Antibody Fv replacements against the ribonuclease P protein component

Target, ribonuclease P protein component from Betaproteobacteria: MDVLNPENLDFSFPDKRRLHAAAEFSQVFAARRVLRGSFFNLHYLAVRPTALPAGIGARIGLVVAKKLARRAVQRNLLKRLAREAFRHAHGGLPPYDLVLRLSRPVAGSLQAETRHAWRADIDQLLGRLAGLAQRQGQN

Starting Fv, numbered sequentially along each chain: VH: QVQLQESGPGLVKPSQTLSLTCTVSAYSISDGDFWNWIRQHPGKGLEWIGYILFVGITNYNPSLKSRVTISRDTSKNQFSLKLSSVTAADTAVYYCARIDVGSRNESWGQGTTLTVSS VL: DIQMTQSPSSLSASVGDRVTITCRASQNIGDYLAWYQQKPGKVPKPLIYSASNLYSGVPSRFSGSGSGTDFTLTISSLQPEDVATYFCHQDYLGTETFGAGTKLELK

Computed backbone of the complex, before any changes:
């Protein structure tokens, strides 16, 4: 009963800090919690149903639909920006499962201003997530 | 304007499989969102049956899971419900519904009545 | 499996009354609680999400409160058009449960 559509999922982050299985992506979406950005939405799951080894911290998956980023160079750039932003922010992130999803069509050109705007949007979403977790006192 | 329309027989005999289809217009079911089946028994409340995500992953009400299959045909922009081994207890109005991932927009079909009777 | 216990099952109230409907979850669901309104012969309409946030177009006389296991929908001043059945709904961790509903009628 595999109902995955692999065109919409990206398993290209190779380490223990990425989401691996379709079920993990499903659980993040099913949490119905999202921070909306200008180009991306950051979905998050605060409480994992399956415990992970200590020290794993936050994990991330990426969803970039071909309809929204039709050229492979665009999708590869988005993957690199997401990986770099996540690595930089990781120590400040709560131990949540995350899905970063492209929510708008990308421009045809890969100008530096466009790349900076995408990166800034990812950074502000990760920063807002960190801020939400620091409001805790309920855990 | 996303529109959803349920279709199916209206009458099903006990022990048969109920089969309903939701046809979606103005939005591709593979581009986003949760594609749900929900039912309402006569004079009673709402019961969530399950959904299929835009990526094709399904999730079902645990009390119905052994009898439920939700599937899709993206070429026809449709998703479908099969409920096996029906009894009179499965008589209800069946709704299909789109729930936007994260934005809280919802679109519901008008519902279709399905009666299980000999 | 998360159970939602909604009370009362029915109530009658006069125009202008403050109406309170409660819902209790069988486990901590955080703020994963929504409220729906269903008028006779109509499809359900969402009112409140995340326990306390109004959907666009919902009158300000509706409010929601609570977190964890105990939740409340309040109508501050009942209007004739508020005659409906109200459902709470949880969507914690990918499964969903509706409460049994509260039928609200005018006296």
């Amino acid at each position: 009963m595999d109902v995955l559509n692999p065109e919409n999922l990206d398993f290209s982050f190779p380490d223990k800090r990425r989401l691996h299985a379709a079920a993990e992506f499903s659980q993040v979406f099913a949490a119905r919690r999202v921070l909306r950005g200008s180009f991306f939405n950051l979905h998050y799951l605060a409480v994992r149903p399956t415990a992970l080894p200590a020290g794993i911290g936050a994990r991330i998956g990426l969803v970039v639909a071909k309809k929204l980023a039709r050229r492979a160079v665009q999708r590869n750039l988005l993957k690199r920006l997401a990986r770099e932003a996540f690595r930089h922010a990781h120590g400040g992130l709560p131990p949540y499962d995350l899905v970063l999803r492209l929510s708008r069509p990308v421009a045809g050109s890969l100008q530096a201003e466009t790349r900076h705007a995408w990166r800034a949007d990812i950074d502000q979403l990760l920063g807002r997530l960190a801020g939400l977790a620091q409001r805790q006192g309920q855990n | 304007q996303v529109q959803l329309q349920e279709s199916g027989p209206g009458l099903v005999k006990p022990s048969q499989t109920l089969s309903l289809t939701c046809t979606v217009s103005a939005y591709s079911i593979s581009d986003g969102d949760f594609w749900n089946w929900i039912r309402q028994h006569p004079g009673k409340g709402l019961e969530w049956i399950g959904y299929i995500l835009f990526v094709g992953i399904t999730n079902y009400n645990p009390s119905l899971k052994s009898r439920v299959t939700i599937s899709r045909d993206t070429s026809k922009n449709q998703f479908s419900l099969k409920l096996s081994s029906v009894t009179a207890a499965d008589t209800a109005v069946y709704y299909c519904a789109r729930i936007d991932v994260g934005s809280r927009n919802e679109s519901w079909g008008q519902g279709t009545t399905l009666t299980v009777s000999s | 499996d998360i159970q939602m216990t909604q009370s009362p099952s029915s109530l009658s109230a006069s125009v202008g009354d403050r109406v309170t409907i409660t819902c209790r979850a069988s486990q901590n669901i955080g703020d994963y609680l929504a409220w729906y309104q269903q008028k006779p012969g109509k499809v359900p309409k969402p009112l409140i999400y995340s326990a306390s946030n109004l959907y666009s177009g919902v009158p300000s006389r509706f409010s929601g409160s609570g977190s964890g296991t105990d939740f409340t929908l309040t109508i501050s001043s009942l209007q004739p058009e508020d005659v409906a059945t109200y459902f709470c709904h949880q969507d914690y961790l990918g499964t969903e449960t509706f409460g049994a509903g509260t039928k609200l009628e005018l006296k």

All structures and binding outcomes here were predicted by computer, and none was measured.

The first step was light G94S in CDR-L3, where the glycine had grazed target Ala30. Bearing this replacement, the binder was predicted to bind less strongly, and the starting design remained the running best. The variant could not be placed reliably, so contacts offered no explanation. The loop may depend on a backbone shape that glycine adopts easily.

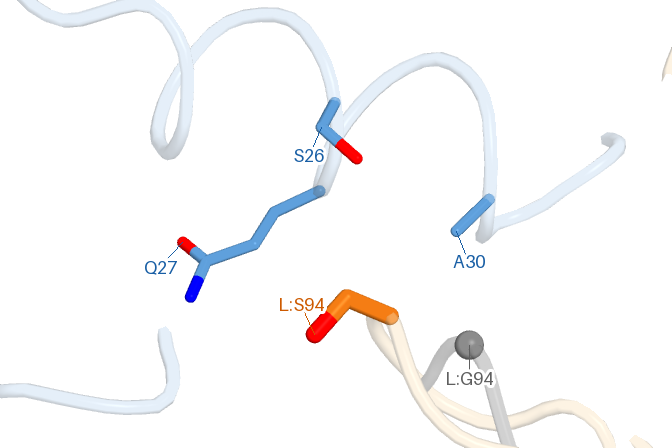
Light G94S near target Ser26, Gln27 and Ala30, with the old side chain gray, the new one orange and target residues blue. Only one of the repeated predictions is pictured each time, with dashes for its possible hydrogen bonds; the text counts only contacts that most of the models share.

Heavy F54Y altered a CDR-H2 ring that had rested against target Phe29 and Arg101. With F54Y, the modelled complex seemed more loosely bound, and the replacement was dropped. Its binding arrangement was uncertain. Possibly the site had little room for anything larger than phenylalanine.

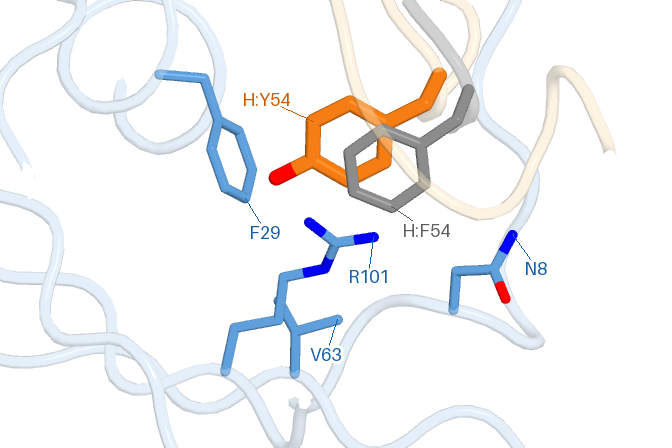
Heavy F54Y laid onto the earlier design's pose, with target Asn8, Phe29, Val63 and Arg101.

Heavy I57M, also in CDR-H2, replaced an isoleucine that had touched target Ala22. By the model's reckoning, this variant was a far stronger binder, and it became the running best. Met57 kept Ala22 and reached target Leu4 and Ser26. Light Leu93 gained target Ala31, while heavy Phe34 lost target Phe29 and heavy Leu53 lost Ser26. A longer, unbranched side chain probably lay along the target helix better than isoleucine could.

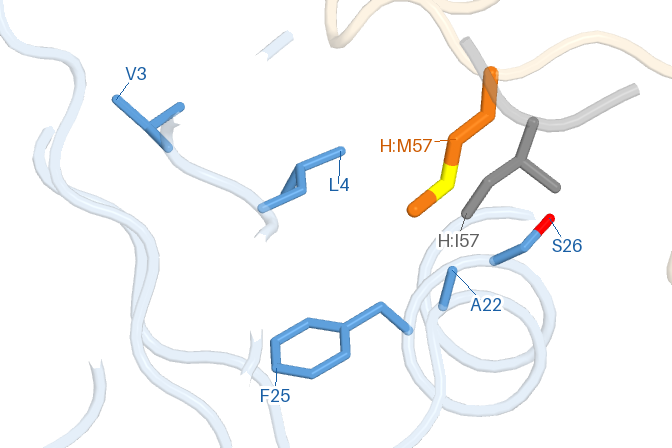
Heavy I57M with target Val3, Leu4, Ala22, Phe25 and Ser26.

Light D91Y removed a CDR-L3 aspartate that had lain against target Arg32 and formed a salt bridge with it. Against the running best, D91Y won on predicted binding by a wide margin and was carried forward. Tyr91 stayed against Arg32, now joined by heavy Ile99, and heavy Phe34 and Val101 gained target Phe29. Light Tyr32 and Leu93 lost a hydrogen bond and a packing contact, respectively, with target Ala31. An aromatic face can cover an arginine, and with light Glu96 available as a charge partner, that cover may have been worth more than another acid.

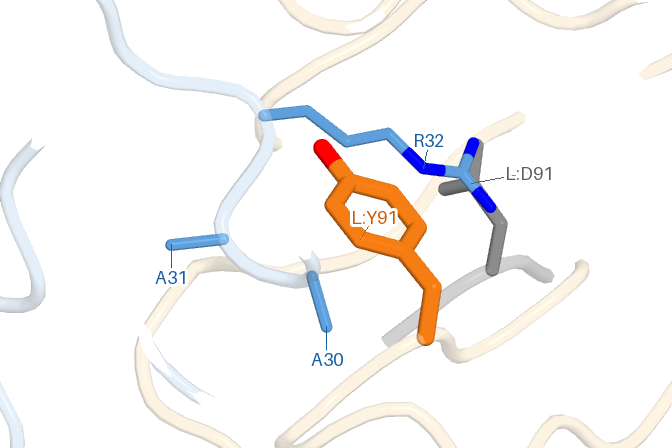
Light D91Y with target Ala30, Ala31 and Arg32.

The next step combined heavy V101S with light S50T/Y91F/G94L. Heavy Val101 had contacted target Phe29 and His43, while light Ser50 had hydrogen-bonded to target Arg33, light Tyr91 had covered target Arg32 and light Gly94 had grazed target Ala30. Predicted binding fell far below that of the running best, and the set was discarded. Phe91 retained Arg32 and Leu94 reached target Ser26 and Gln27, but Ser101 and Thr50 made only glancing contacts. In CDR-H3, Ile99 and Ser103 lost Arg32, and Asp100 lost its salt bridge to target Arg36. A loosened CDR-H3 may explain the drop, though no single replacement could be blamed.

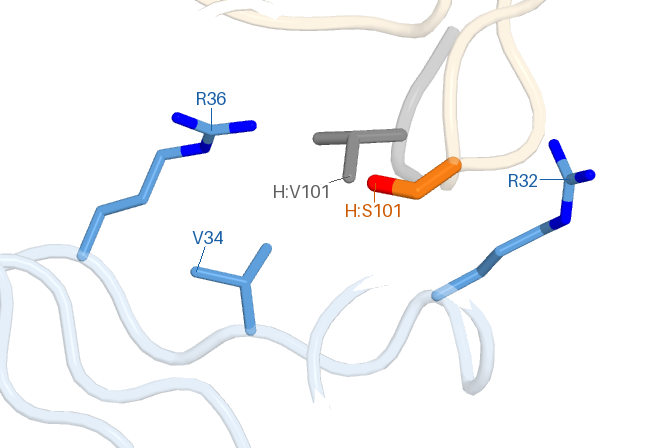
Heavy V101S with target Arg32, Val34 and Arg36, the old binder laid onto the new pose.

Heavy S30D/R104Q was then paired with light Y32N/Y91H. Heavy Ser30 had hydrogen-bonded to target Lys67, and heavy Arg104 had sat near the like charge of target Arg36. Light Tyr32 had spanned target Ala31, Arg33, Leu45 and Val47 and bonded to the Ala46 backbone, while light Tyr91 had covered target Arg32. This variant was expected to bind worse and was not kept. Asp30 formed a salt bridge with Lys67, Gln104 made no lasting contact, and His91 kept Arg32 while bonding to the target Ala30 backbone. Asn32 only brushed the surface, and heavy Val101 and Ser103 lost their holds on target Phe29 and Arg32. Better charge matching apparently did not offset the combined losses.

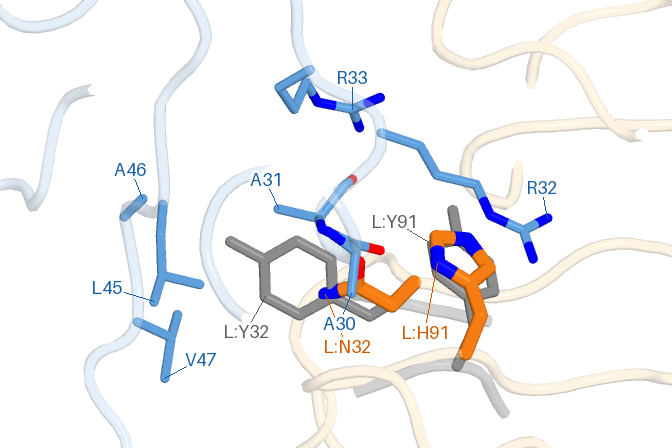
Light Y32N/Y91H with the target stretches Ala30 to Arg33 and Leu45 to Val47.

Heavy G32A/L53N/G102L/N105S touched all three heavy CDRs. Gly32 and Asn105 had made no steady contact, Leu53 had lain against target Phe29, and Gly102 had skimmed target Arg32, Val34 and Arg36. Bearing these replacements, the binder was predicted to bind more strongly, and it became the running best. Leu102 settled against Val34 and Arg36, Asn53 only grazed Phe29, and Ala32 and Ser105 made no steady contact. Heavy Asp31 switched its salt bridge from target Lys67 to Arg101, heavy Phe54 gained target His43, and heavy Val55 gained Phe29 as Val101 lost it. The heavy Asp100 bridge to Arg36 disappeared. Leucine covering the target strand was a plausible contributor, but it was never tested alone.

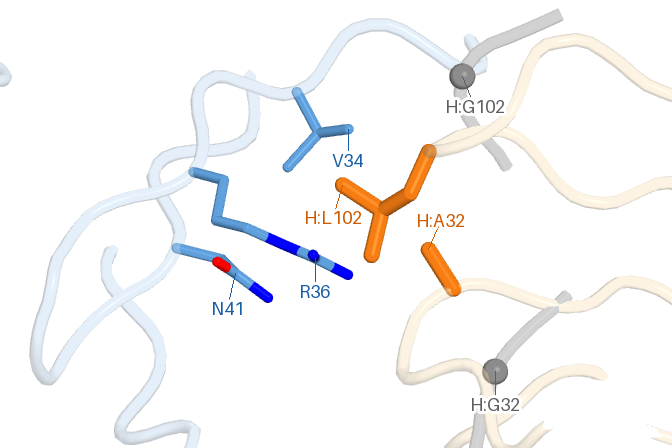
Heavy G102L/G32A with target Val34, Arg36 and Asn41, the old binder laid onto the new pose.

Heavy F54W came with light N28W/Y91D/Y92L. Heavy Phe54 had contacted target Phe29, His43 and Arg101. In the light chain, Asn28 had brushed target Val47, Tyr91 had covered target Arg32, and Tyr92 had touched Val47 and bonded to the backbone of target Val47 and Arg48. With this set, the modelled complex seemed far more loosely bound, and it was rejected. No dependable arrangement emerged. Enlarging heavy 54 and undoing light D91Y were both suspect, given the earlier single replacements.

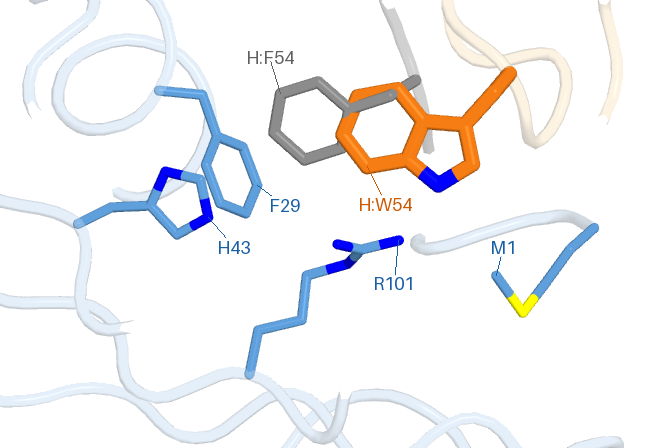
Heavy F54W laid onto the earlier design's pose, with target Met1, Phe29, His43 and Arg101.

Heavy M57Y/L102M was combined with light Y91E/L93S. Heavy Met57 had lain across target Ala22, Ser26 and Phe29, and heavy Leu102 across target Val34 and Arg36. Light Tyr91 had covered target Arg32, and light Leu93 had contacted target Gln27, Leu45 and Pro49. By the model's reckoning, this was a much weaker binder, so the running best stood. Tyr57 traded Phe29 for target Ala23, and Ser93 retained only a faint touch on Gln27. Met102 added target Asn41 and a backbone hydrogen bond to Arg36, and Glu91 formed a salt bridge with Arg32, but heavy Asp31 lost its bridge to target Arg101 and heavy Phe54 lost target His43. The new polar contacts probably could not replace the lost packing.

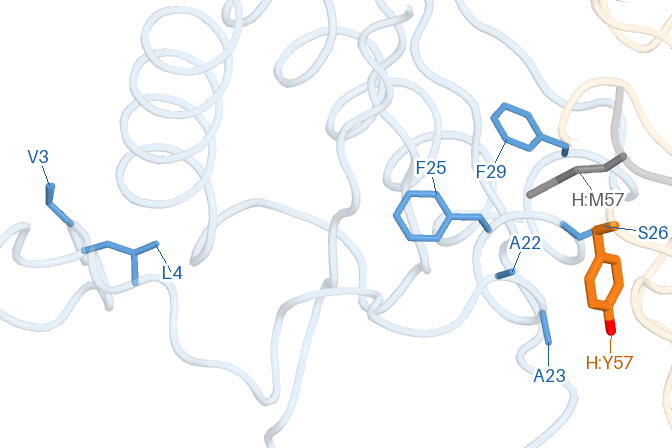
Heavy M57Y with target residues including Ala22, Ala23, Ser26 and Phe29.

Light Y32N was then tried alone, removing the CDR-L1 ring that had spanned target Ala31, Arg33, Leu45 and Val47 and bonded to the Ala46 backbone. Against the running best, it roughly tied on predicted binding and was not adopted. Asn32 merely grazed target Ala30 and Ala31, heavy Ile99 lost target Arg32, and light Ser50 lost its bond to Arg33. The contacts did not explain this tolerance. The result suggested that Y32N alone had not caused the earlier combined loss, although the background had since changed.

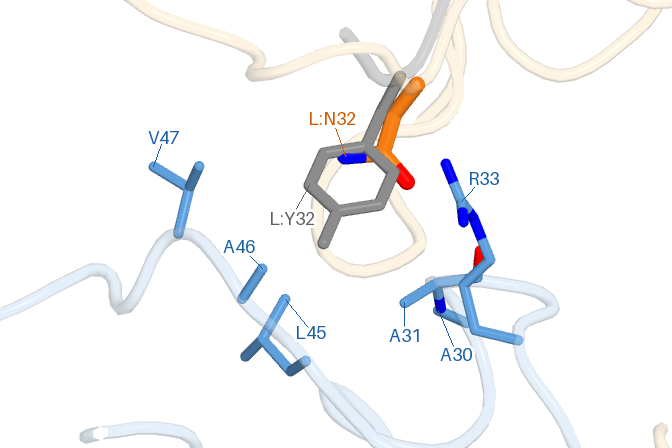
Light Y32N with target Ala30, Ala31, Arg33, Leu45, Ala46 and Val47.

Heavy D31E lengthened a CDR-H1 acid that had hydrogen-bonded to target Asn41 and held target Arg101 through a salt bridge and a backbone hydrogen bond. Predicted binding was about level with the running best, which stayed in place. Glu31 kept both links to Arg101 but lost Asn41, and heavy Ile99 again lost target Arg32. Either acid appeared able to serve Arg101.

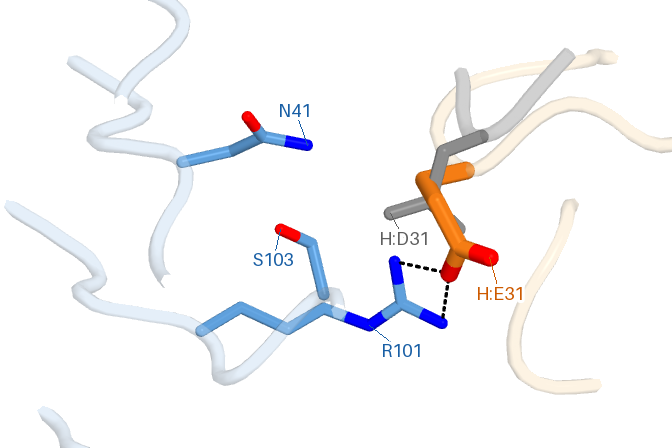
Heavy D31E with target Asn41, Arg101 and Ser103.

Heavy I99L was joined to light D31N/S50R/Y91D. Heavy Ile99 and light Tyr91 had lain against target Arg32, while light Asp31 had formed a salt bridge, and light Ser50 a hydrogen bond, with target Arg33. This variant was expected to bind worse and was set aside. The binder shifted on the target, with Leu99 only skimming Arg32 and Asp91 bridging to it. Heavy Phe34 and Leu102 gained Arg32, but heavy Asp31 lost its bridge to target Arg101. Asn31 offered Arg33 only a hydrogen bond, and Arg50 put a positive charge beside it. Repulsion there and the missing tyrosine were both plausible causes.

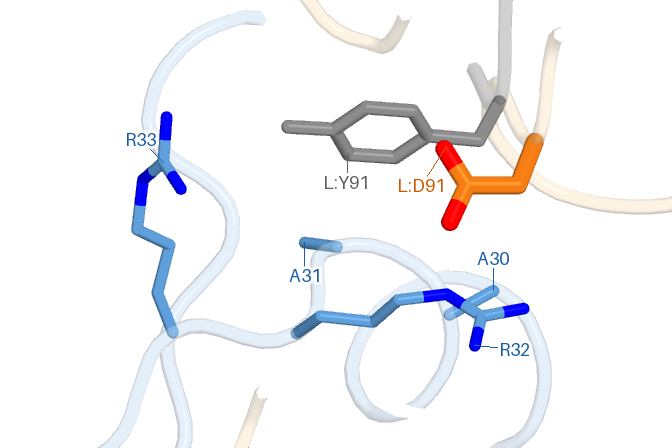
Light Y91D with target Ala30, Ala31, Arg32 and Arg33.

Light Y92F removed the hydroxyl from a CDR-L3 tyrosine that had touched target Val47 and bonded to the backbone of target Val47 and Arg48. Bearing this replacement, the binder had essentially unchanged predicted strength, and the tyrosine was retained. Phe92 stayed against Val47 without the hydrogen bonds, which therefore seemed to add little.

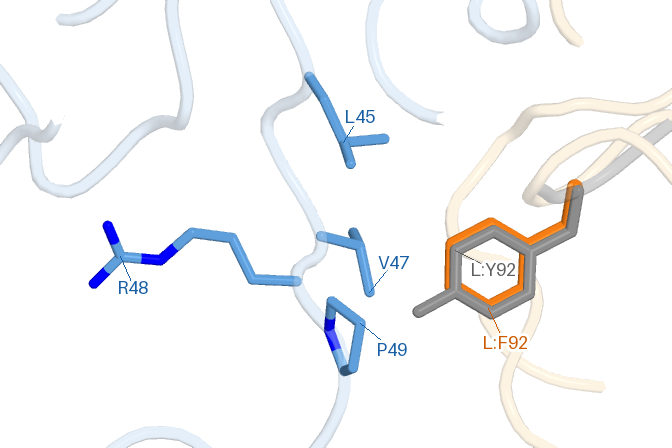
Light Y92F with target Leu45, Val47, Arg48 and Pro49.

Heavy F54Y/L102P was paired with light G30S/Y32I. Heavy Phe54 had contacted target Phe29, His43 and Arg101, and heavy Leu102 target Val34 and Arg36. Light Gly30 had grazed target Val47, and light Tyr32 had spanned the patch from target Ala31 to Val47. With this set, the modelled complex seemed far more loosely bound, and it was discarded. The variant could not be positioned with confidence. F54Y had already done poorly alone, and proline may also have distorted CDR-H3.

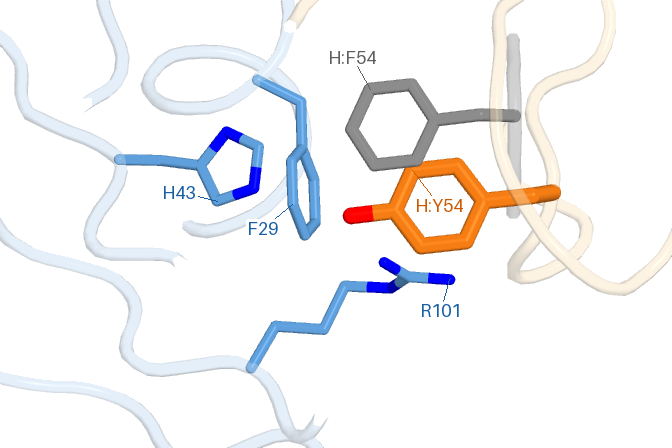
Heavy F54Y with target Phe29, His43 and Arg101.

The overall best carried heavy G32A/L53N/I57M/G102L/N105S and light D91Y. It was predicted to bind far better than the start, with a confidently modelled interface.

Final Fv: VH: QVQLQESGPGLVKPSQTLSLTCTVSAYSISDADFWNWIRQHPGKGLEWIGYINFVGMTNYNPSLKSRVTISRDTSKNQFSLKLSSVTAADTAVYYCARIDVLSRSESWGQGTTLTVSS VL: DIQMTQSPSSLSASVGDRVTITCRASQNIGDYLAWYQQKPGKVPKPLIYSASNLYSGVPSRFSGSGSGTDFTLTISSLQPEDVATYFCHQYYLGTETFGAGTKLELK

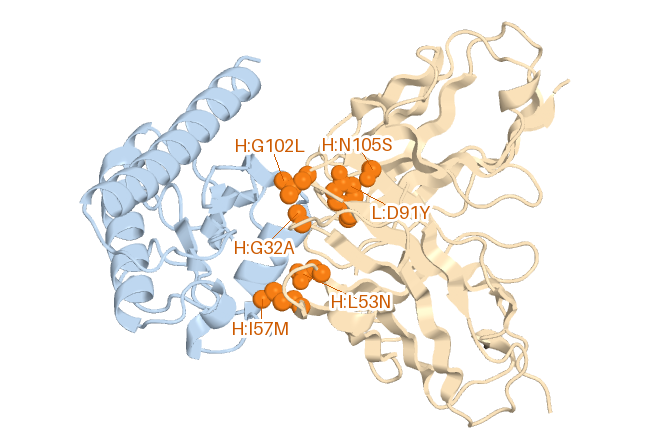
The final complex, with the target pale blue, the binder pale orange and side chains that differ from the start as orange spheres.

For this target, the predictions favored nonpolar and aromatic cover, with acids at selected arginines. The clearest preferences were a flexible methionine at heavy 57 along target Ala22, Ser26 and Phe29, and tyrosine at light 91 against target Arg32, with light Glu96 supplying the countercharge. Phenylalanine was preferred at heavy 54, between target Phe29, His43 and Arg101, and either acid served at heavy 31 beside Arg101. Evidence from combined replacements alone supported hydrophobic residues at heavy 101 and 102 over target Val34, leucine at light 93 near target Leu45 and Pro49, and light Asp31 beside target Arg33. Light Tyr32 and the hydroxyl of light Tyr92 mattered less than their contacts implied. The predictions argued against larger rings at heavy 54, replacing light Gly94, returning an acid to light 91 and, more tentatively, placing a positive charge next to target Arg33.